# Designing a nanobody against ribosomal protein bS20

An arginine on a helix, with more arginines and a lysine close by, marks this site on bS20, a bacterial protein of the small ribosomal subunit.

Target sequence: MANHRSAEKRDRQSIKRRERNRSRVSRLRTQIKKLRAAVEAGEQDKAREMLPGTLGLIDRTAQKGAIHANAAARRKSRLTKLVQGAQG

Starting nanobody (VHH): QVQLQESGGGLVQPGGSLRLSCAASGFTVRDHDISWVRQAPGEGREWVSDIEGGSGTTFYADSVKGRFTIARDNVKNTLYLLMDSLKSDDTAVYYCARAEDDEDALTLEDFKHWGQGTQVTVSS

Here is the predicted structure of the unmutated complex.
Amino acid sequence: MANHRSAEKRDRQSIKRRERNRSRVSRLRTQIKKLRAAVEAGEQDKAREMLPGTLGLIDRTAQKGAIHANAAARRKSRLTKLVQGAQG
Amino acid sequence: QVQLQESGGGLVQPGGSLRLSCAASGFTVRDHDISWVRQAPGEGREWVSDIEGGSGTTFYADSVKGRFTIARDNVKNTLYLLMDSLKSDDTAVYYCARAEDDEDALTLEDFKHWGQGTQVTVSS
């Protein structure tokens, strides 16, 4: 009896954690899009100013477990190259 | 139609080696980020390794770094995972997968194209 109700509580908590992680990922996607838009618009100074904050958001999102460390490393590397003009 | 098909799994002793293959069709492997993902019994999926489209830059999970090597053959349109020094913790179904849009691939939920998987079993 108690184990059954504990399983139901864990299921609800798992759903809430997943929703929070999706919100964290959505915020990160929006920030990355803003940075890429600045680069595409030729706003090089704005993009360079935005880069540290965007890299920090990637790190925090990975620290919260919302994205995998490999995805964080890949995104940081690509965004840094994009802002510095080094596209491989 | 994008399709991925894994092969090469099997039973191997600890310390052994295997090479997994992922035959791709409907897209060019050179042009896309492609990942190996594994799922052990009763566990969630784990991102194992990936290779970046174009450049071919590789990434590895810490748990496999130094033991696994991802490679691609652009002529055969095939991705490989070379697994050395296998341990019991490596026992899993191994999938190759990619996102629909590589720039949107932040989580495993973003991977829209998956193979059927190939079983790797490491037992003493």

That arginine is the target's R78. All structures and outcomes here are computed predictions of the interface, not measurements. Numbering runs sequentially along each chain and follows no antibody scheme. Each variant makes replacements in the template, the best binder so far.

## 1. E52->M and D110->W

What follows from E52->M in CDR2 and D110->W in CDR3?

The variant is predicted to bind far more weakly. In the template, E52 forms a salt bridge with the target's R78, and D110 with its R29. Neither methionine nor tryptophan can supply that charge, a likely cause of the loss, although the variant cannot be placed reliably on the target.

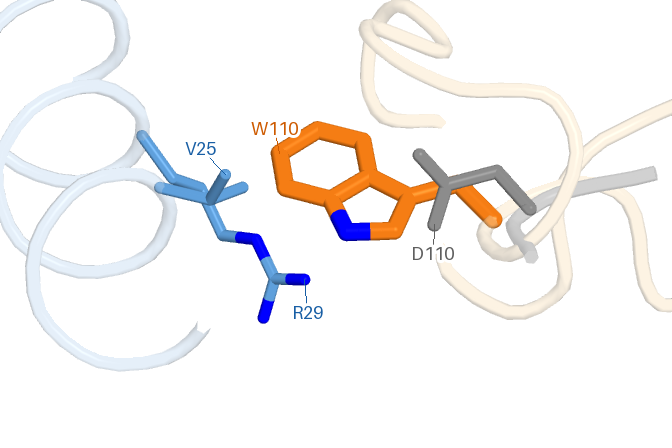
D110->W beside target V25 and R29, with the old side chain gray, the new one orange and target residues blue. Throughout, dashed lines are the polar contacts of just the one model drawn; only those that persist from model to model count as bonds in the text.

## 2. E52->D and L106->E

How does the binder fare with E52->D in CDR2 and L106->E in CDR3?

Predicted binding is much weaker. The template's L106 rests against target V25, L28, R29 and R75, whose hydrocarbon portions probably suit leucine better than glutamate. Aspartate at 52 keeps the charge but shortens its reach toward target R78. The new contacts are uncertain.

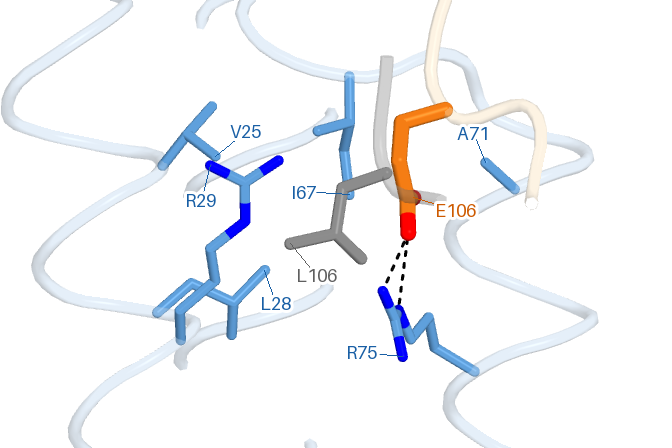
L106->E among target V25, L28, R29 and R75.

## 3. A105->D and E109->W

What do A105->D and E109->W, both in CDR3, do together?

This variant is expected to bind more weakly. The binder's A105 only grazes target A71, R74 and R75, while its E109 pairs with target R22. Tryptophan gives up that salt bridge, but without a dependable model of the complex, the effect of the aspartate is unknown.

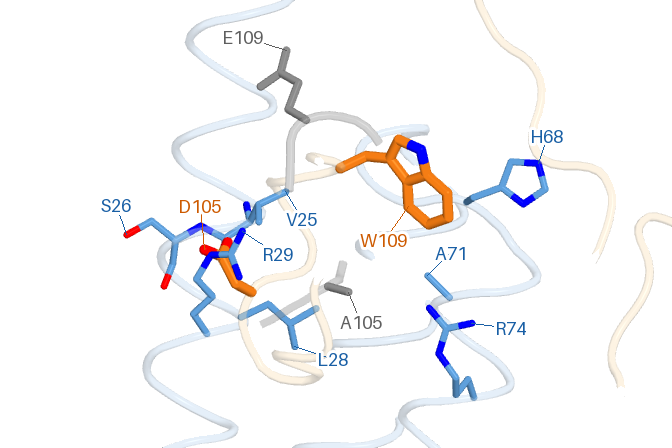
E109->W and A105->D, overlaid on the template's pose, near target V25, R29, A71 and R74.

## 4. F59->D and L106->E

Suppose L106->E comes with F59->D in CDR2 instead: what then?

The prediction is far weaker binding. The ring of the binder's F59 lies against target N70, A73 and R74, so both replacements turn a hydrophobic contact residue into an acid. No trustworthy arrangement emerges, but the result suggests that extra negative charge cannot substitute for this packing.

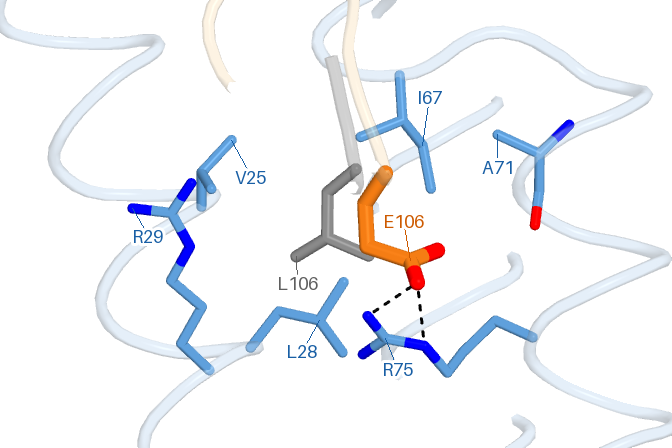
L106->E with target V25, L28, I67 and A71.

## 5. D50->T and D104->S

What happens with D50->T in CDR2 and D104->S in CDR3?

The nanobody is predicted to bind more weakly, leaving the starting design as the template. There, D50 forms a salt bridge with target R74, and D104 has a backbone hydrogen bond with target R29. A backbone bond need not depend on the side chain, so lost charge may matter more, though the variant's placement is unresolved.

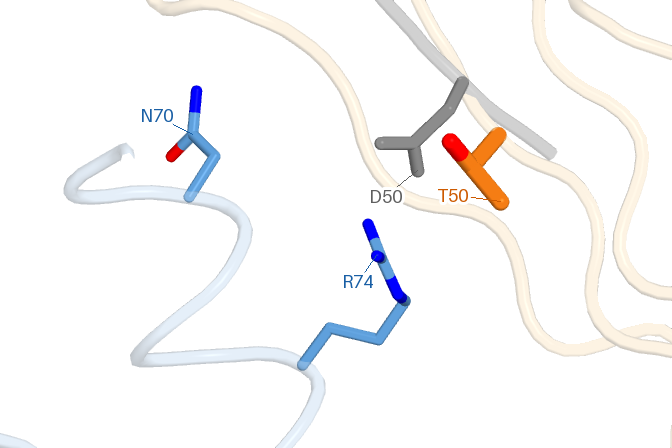
D50->T next to target N70 and R74.

## 6. R30->S and D104->L

Which way do R30->S in CDR1 and D104->L in CDR3 move binding?

This pair is predicted to bind more tightly and becomes the template. L104 keeps the backbone hydrogen bond to target R29 and adds packing against the target's I32 and K33, a plausible home for leucine. Salt bridges also appear from binder D33, E52 and D101 to target R75, K81 and R36, respectively. Position 30 makes no lasting contact either way, but removing its positive charge may help near a basic target.

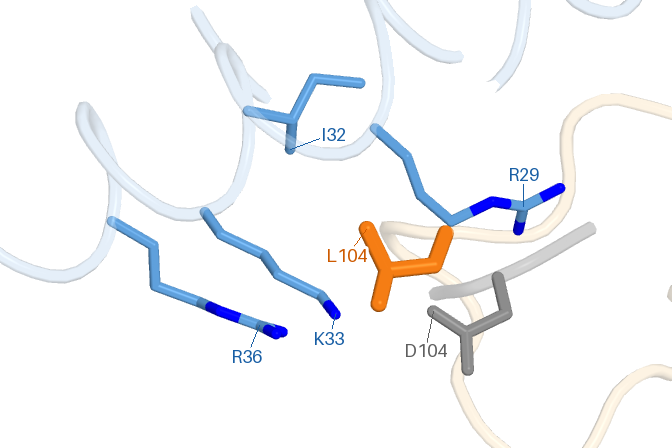
D104->L beside target R29, I32, K33 and R36.

## 7. E52->W and L106->M

How does the new template respond to E52->W and L106->M?

Far weaker binding is predicted. The binder's E52 now lies along target R78 and pairs with target K81, while its L106 also reaches target I32. Methionine is a mild change from leucine, making the bulky, uncharged tryptophan the likelier culprit, but there is no reliable structure to confirm this.

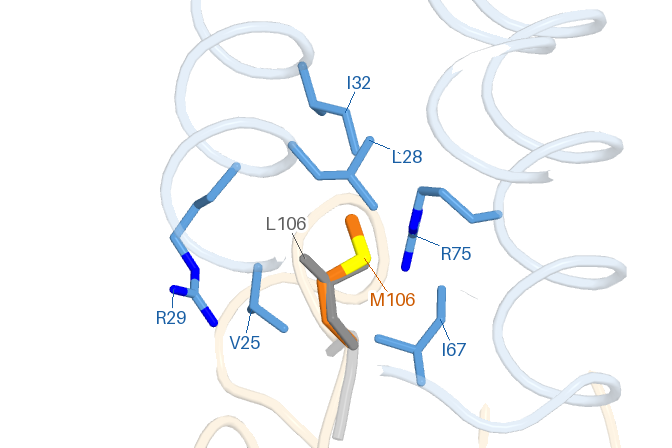
L106->M among target V25, L28, R29, I32 and R75.

## 8. E103->Q and L104->W

What comes of the neighboring CDR3 replacements E103->Q and L104->W?

The variant is expected to bind much more weakly. Glutamine cannot reproduce the salt bridge from E103 to target R36, and tryptophan may fit less well than leucine against target I32 and K33. Both explanations are inferences, since the binding geometry is unsettled.

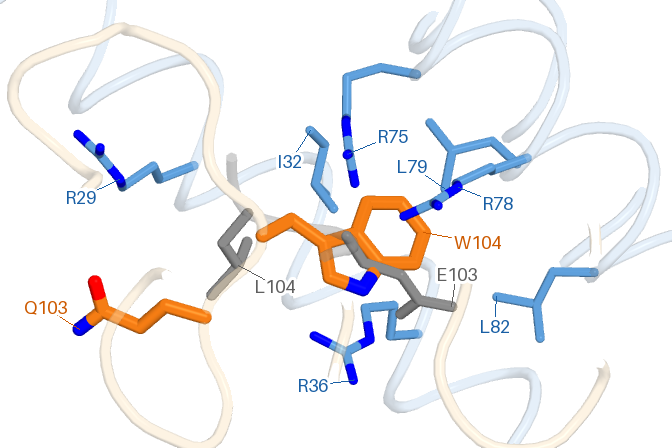
E103->Q and L104->W near target R29, I32, R36 and R78.

## 9. D50->F and D102->R

What is the effect of D50->F in CDR2 with D102->R in CDR3?

Computed binding weakens. F50 still touches target R74 but loses the salt bridge. R102 retains the backbone hydrogen bond to target R75, yet puts a positive charge beside target R78, the aspartate's former partner. Repulsion and lost charge pairing probably outweigh a new contact between binder E103 and target L79.

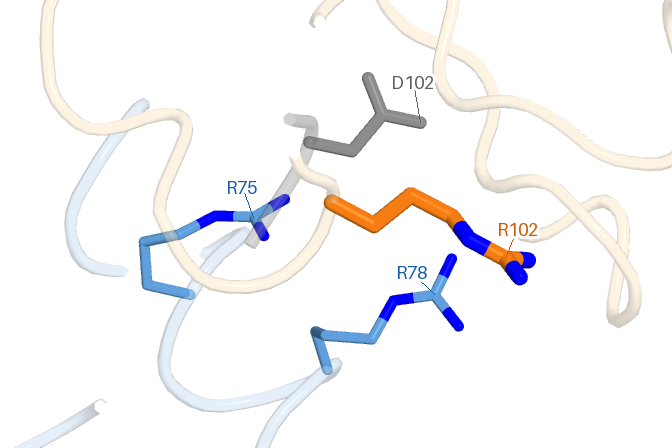
D102->R beside target R75 and R78.

## 10. E103->W and L104->W

How does CDR3 take E103->W together with L104->W?

The result is predicted to bind more weakly. W103 spreads over target R36, R78, L79 and L82 and gains a backbone hydrogen bond to target R75, but the salt bridges from binder positions 103 and 101 to R36 disappear. W104 leans on target R29 and K33, and both it and binder L106 lose target I32. The added surface apparently fails to repay these losses.

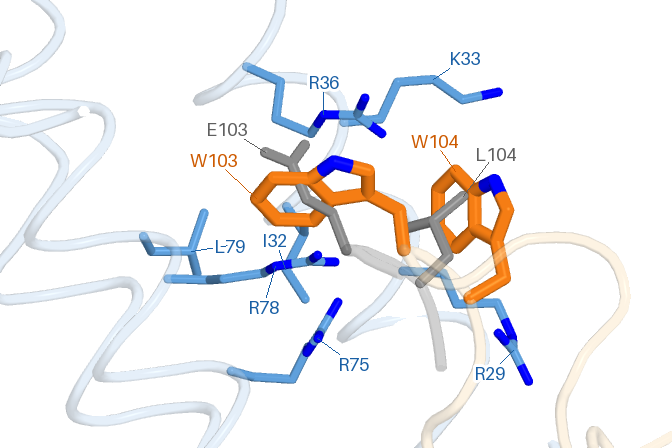
E103->W and L104->W with target I32, K33, R36, R78 and L79.

## 11. S55->D and D102->P

Where do S55->D in CDR2 and D102->P in CDR3 lead?

This variant is predicted to bind far more tightly and takes over as the template. At 55, a hydrogen bond to target K81 becomes a salt bridge. P102 gives up the salt bridge to target R78 but keeps the backbone hydrogen bond to target R75. Proline may steady the loop, since binder E103 now reaches target L79, and binder L104 settles against target R29 and R36.

The gain comes despite binder D50 losing its salt bridge to target R74, and binder W47 and T107 losing their packing with target H68 and V25. Neither replacement can be credited alone.

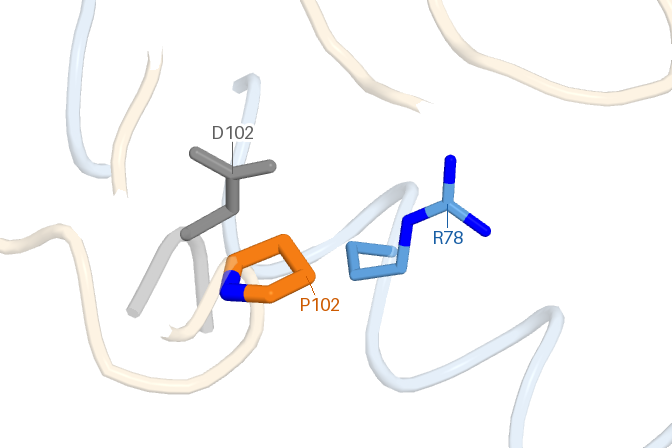
D102->P next to target R78.

## 12. E52->L and L104->D

What if E52->L accompanies L104->D, which restores the starting residue there?

Modelled binding becomes much weaker. L52 touches target R74 but forfeits glutamate's hydrogen bond to target S77 and salt bridge to target K81. D104 keeps only its backbone hydrogen bond, shedding leucine's packing against target R29, I32, K33 and R36. Binder T57 also loses target K81, and binder D33 its bridge to target R75. This is consistent with 52 preferring glutamate and 104 leucine.

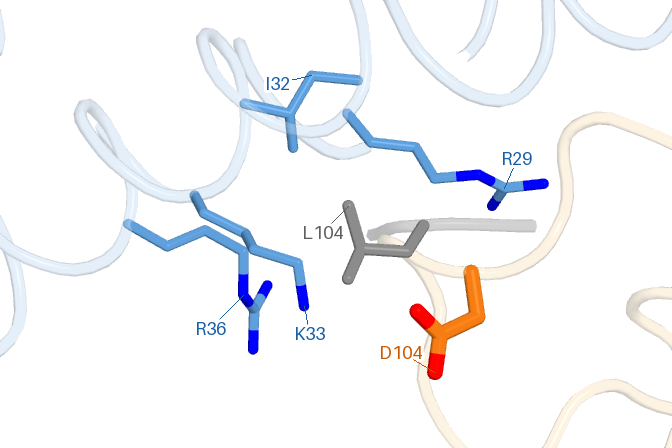
L104->D beside target R29, I32, K33 and R36.

## 13. F59->N and T107->F

How does exchanging one ring for another, through F59->N in CDR2 and T107->F in CDR3, turn out?

The nanobody is predicted to bind far more weakly. The template's F59 covers target A73, R74 and S77, whereas its T107 merely brushes target R29 and I67. The new contacts cannot be established, but both variants lacking F59 do badly, suggesting that its ring matters.

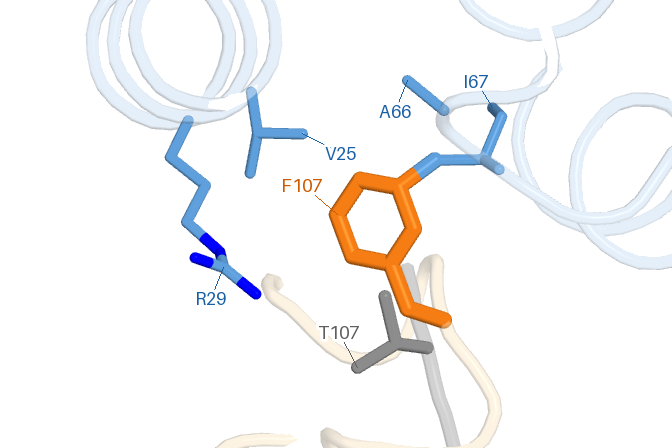
T107->F near target V25, R29, A66 and I67.

## 14. D55->L and D101->L

What do D55->L in CDR2 and D101->L in CDR3 bring?

They bring much weaker predicted binding. The aspartates pair with target K81 and R36, respectively, while neither leucine finds a stable contact. Binder D50 and E52 regain salt bridges to target R74 and R78, but binder L104 loses its backbone hydrogen bond to target R29. Positions 55 and 101 seem to offer charged partners and little hydrophobic surface.

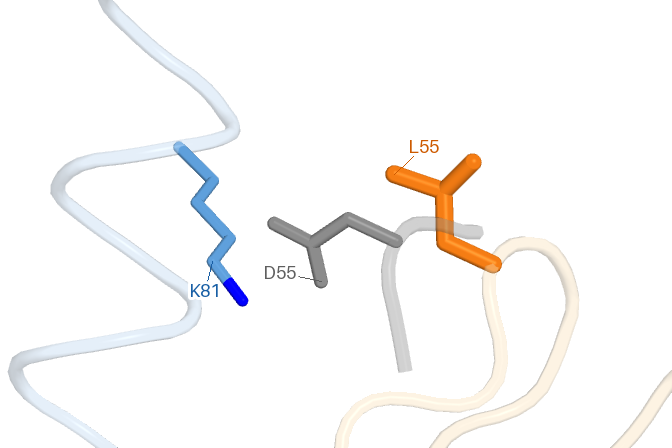
D55->L beside target K81.

## 15. L104->F and D110->I

How do L104->F and D110->I in CDR3 compare with the template?

The pair is expected to bind far more weakly. Isoleucine cannot keep the salt bridge from D110 to target R29, and a rigid ring may not match leucine's fit around target I32 and K33. With no dependable placement, their shares of the loss remain open.

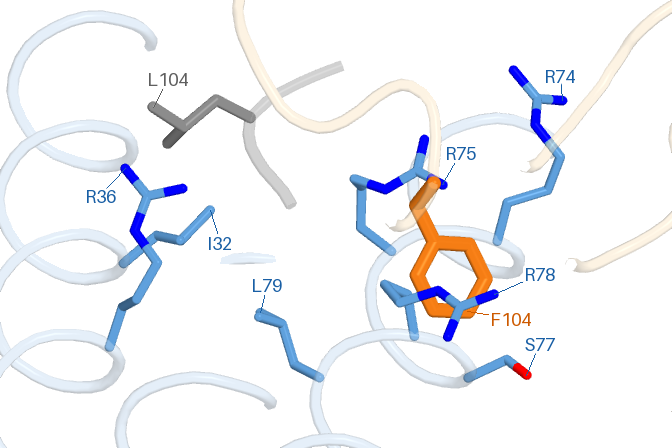
L104->F, overlaid on the template's pose, near target I32, R36, R75 and R78.

## 16. E103->D and A105->E

What results from E103->D and A105->E in CDR3?

The variant is predicted to bind more tightly, and both replacements are kept. The shorter D103 preserves packing with target R36, R78 and L79 and the salt bridge to R36, and adds one to R78. E105 retains alanine's backbone hydrogen bond to target R75 while forming salt bridges with target R74 and R75. Binder D33 and P102 also close against target R78, though binder L104 loses target R36. Fuller pairing of the arginines plausibly explains the gain.

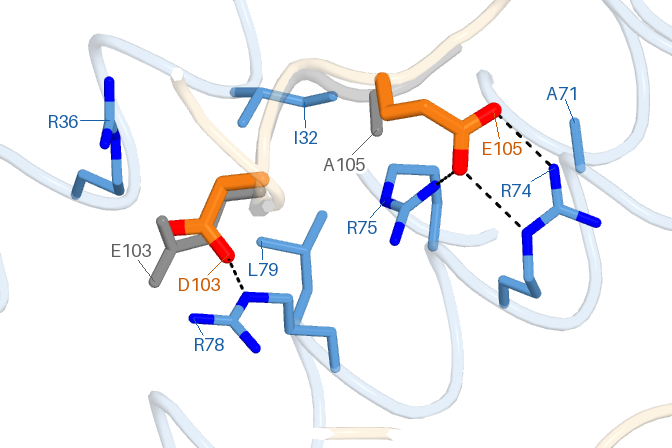
E103->D and A105->E among target R36, R74, R75, R78 and L79.

## The design and the target's preferences

The best design overall is variant 16, which carries R30->S, S55->D, D102->P, E103->D, D104->L and A105->E and is predicted to bind far more tightly than the start.

Final sequence: QVQLQESGGGLVQPGGSLRLSCAASGFTVSDHDISWVRQAPGEGREWVSDIEGGDGTTFYADSVKGRFTIARDNVKNTLYLLMDSLKSDDTAVYYCARAEDPDLELTLEDFKHWGQGTQVTVSS

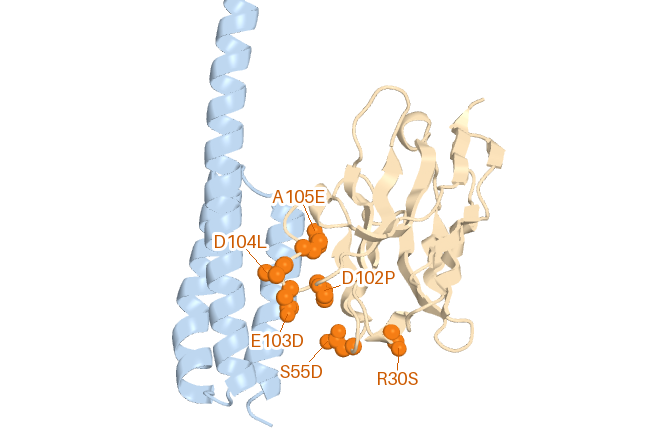
The whole final complex, with the target pale blue, the binder pale orange and side chains that differ from the start as orange spheres.

The predictions favor acids placed within reach of the target's basic residues. Binder D33, D103 and E105 engage the target's cluster of R74, R75 and R78. Binder E52 and D55 meet target K81, binder D101 and D103 meet target R36, and binder D110 meets target R29.

Among these charges, they favor well-fitting nonpolar side chains: leucine at 104 against target I32 and K33, leucine at 106 against target V25 and L28, phenylalanine at 59 over target A73 and R74, and proline at 102 beside target R78.

Because replacements come in pairs, each preference is an inference. Taken together, the predictions argue against exchanging paired acids for hydrophobic residues, making 59 or 106 polar, placing a positive charge at 102, or putting an aromatic ring at 104.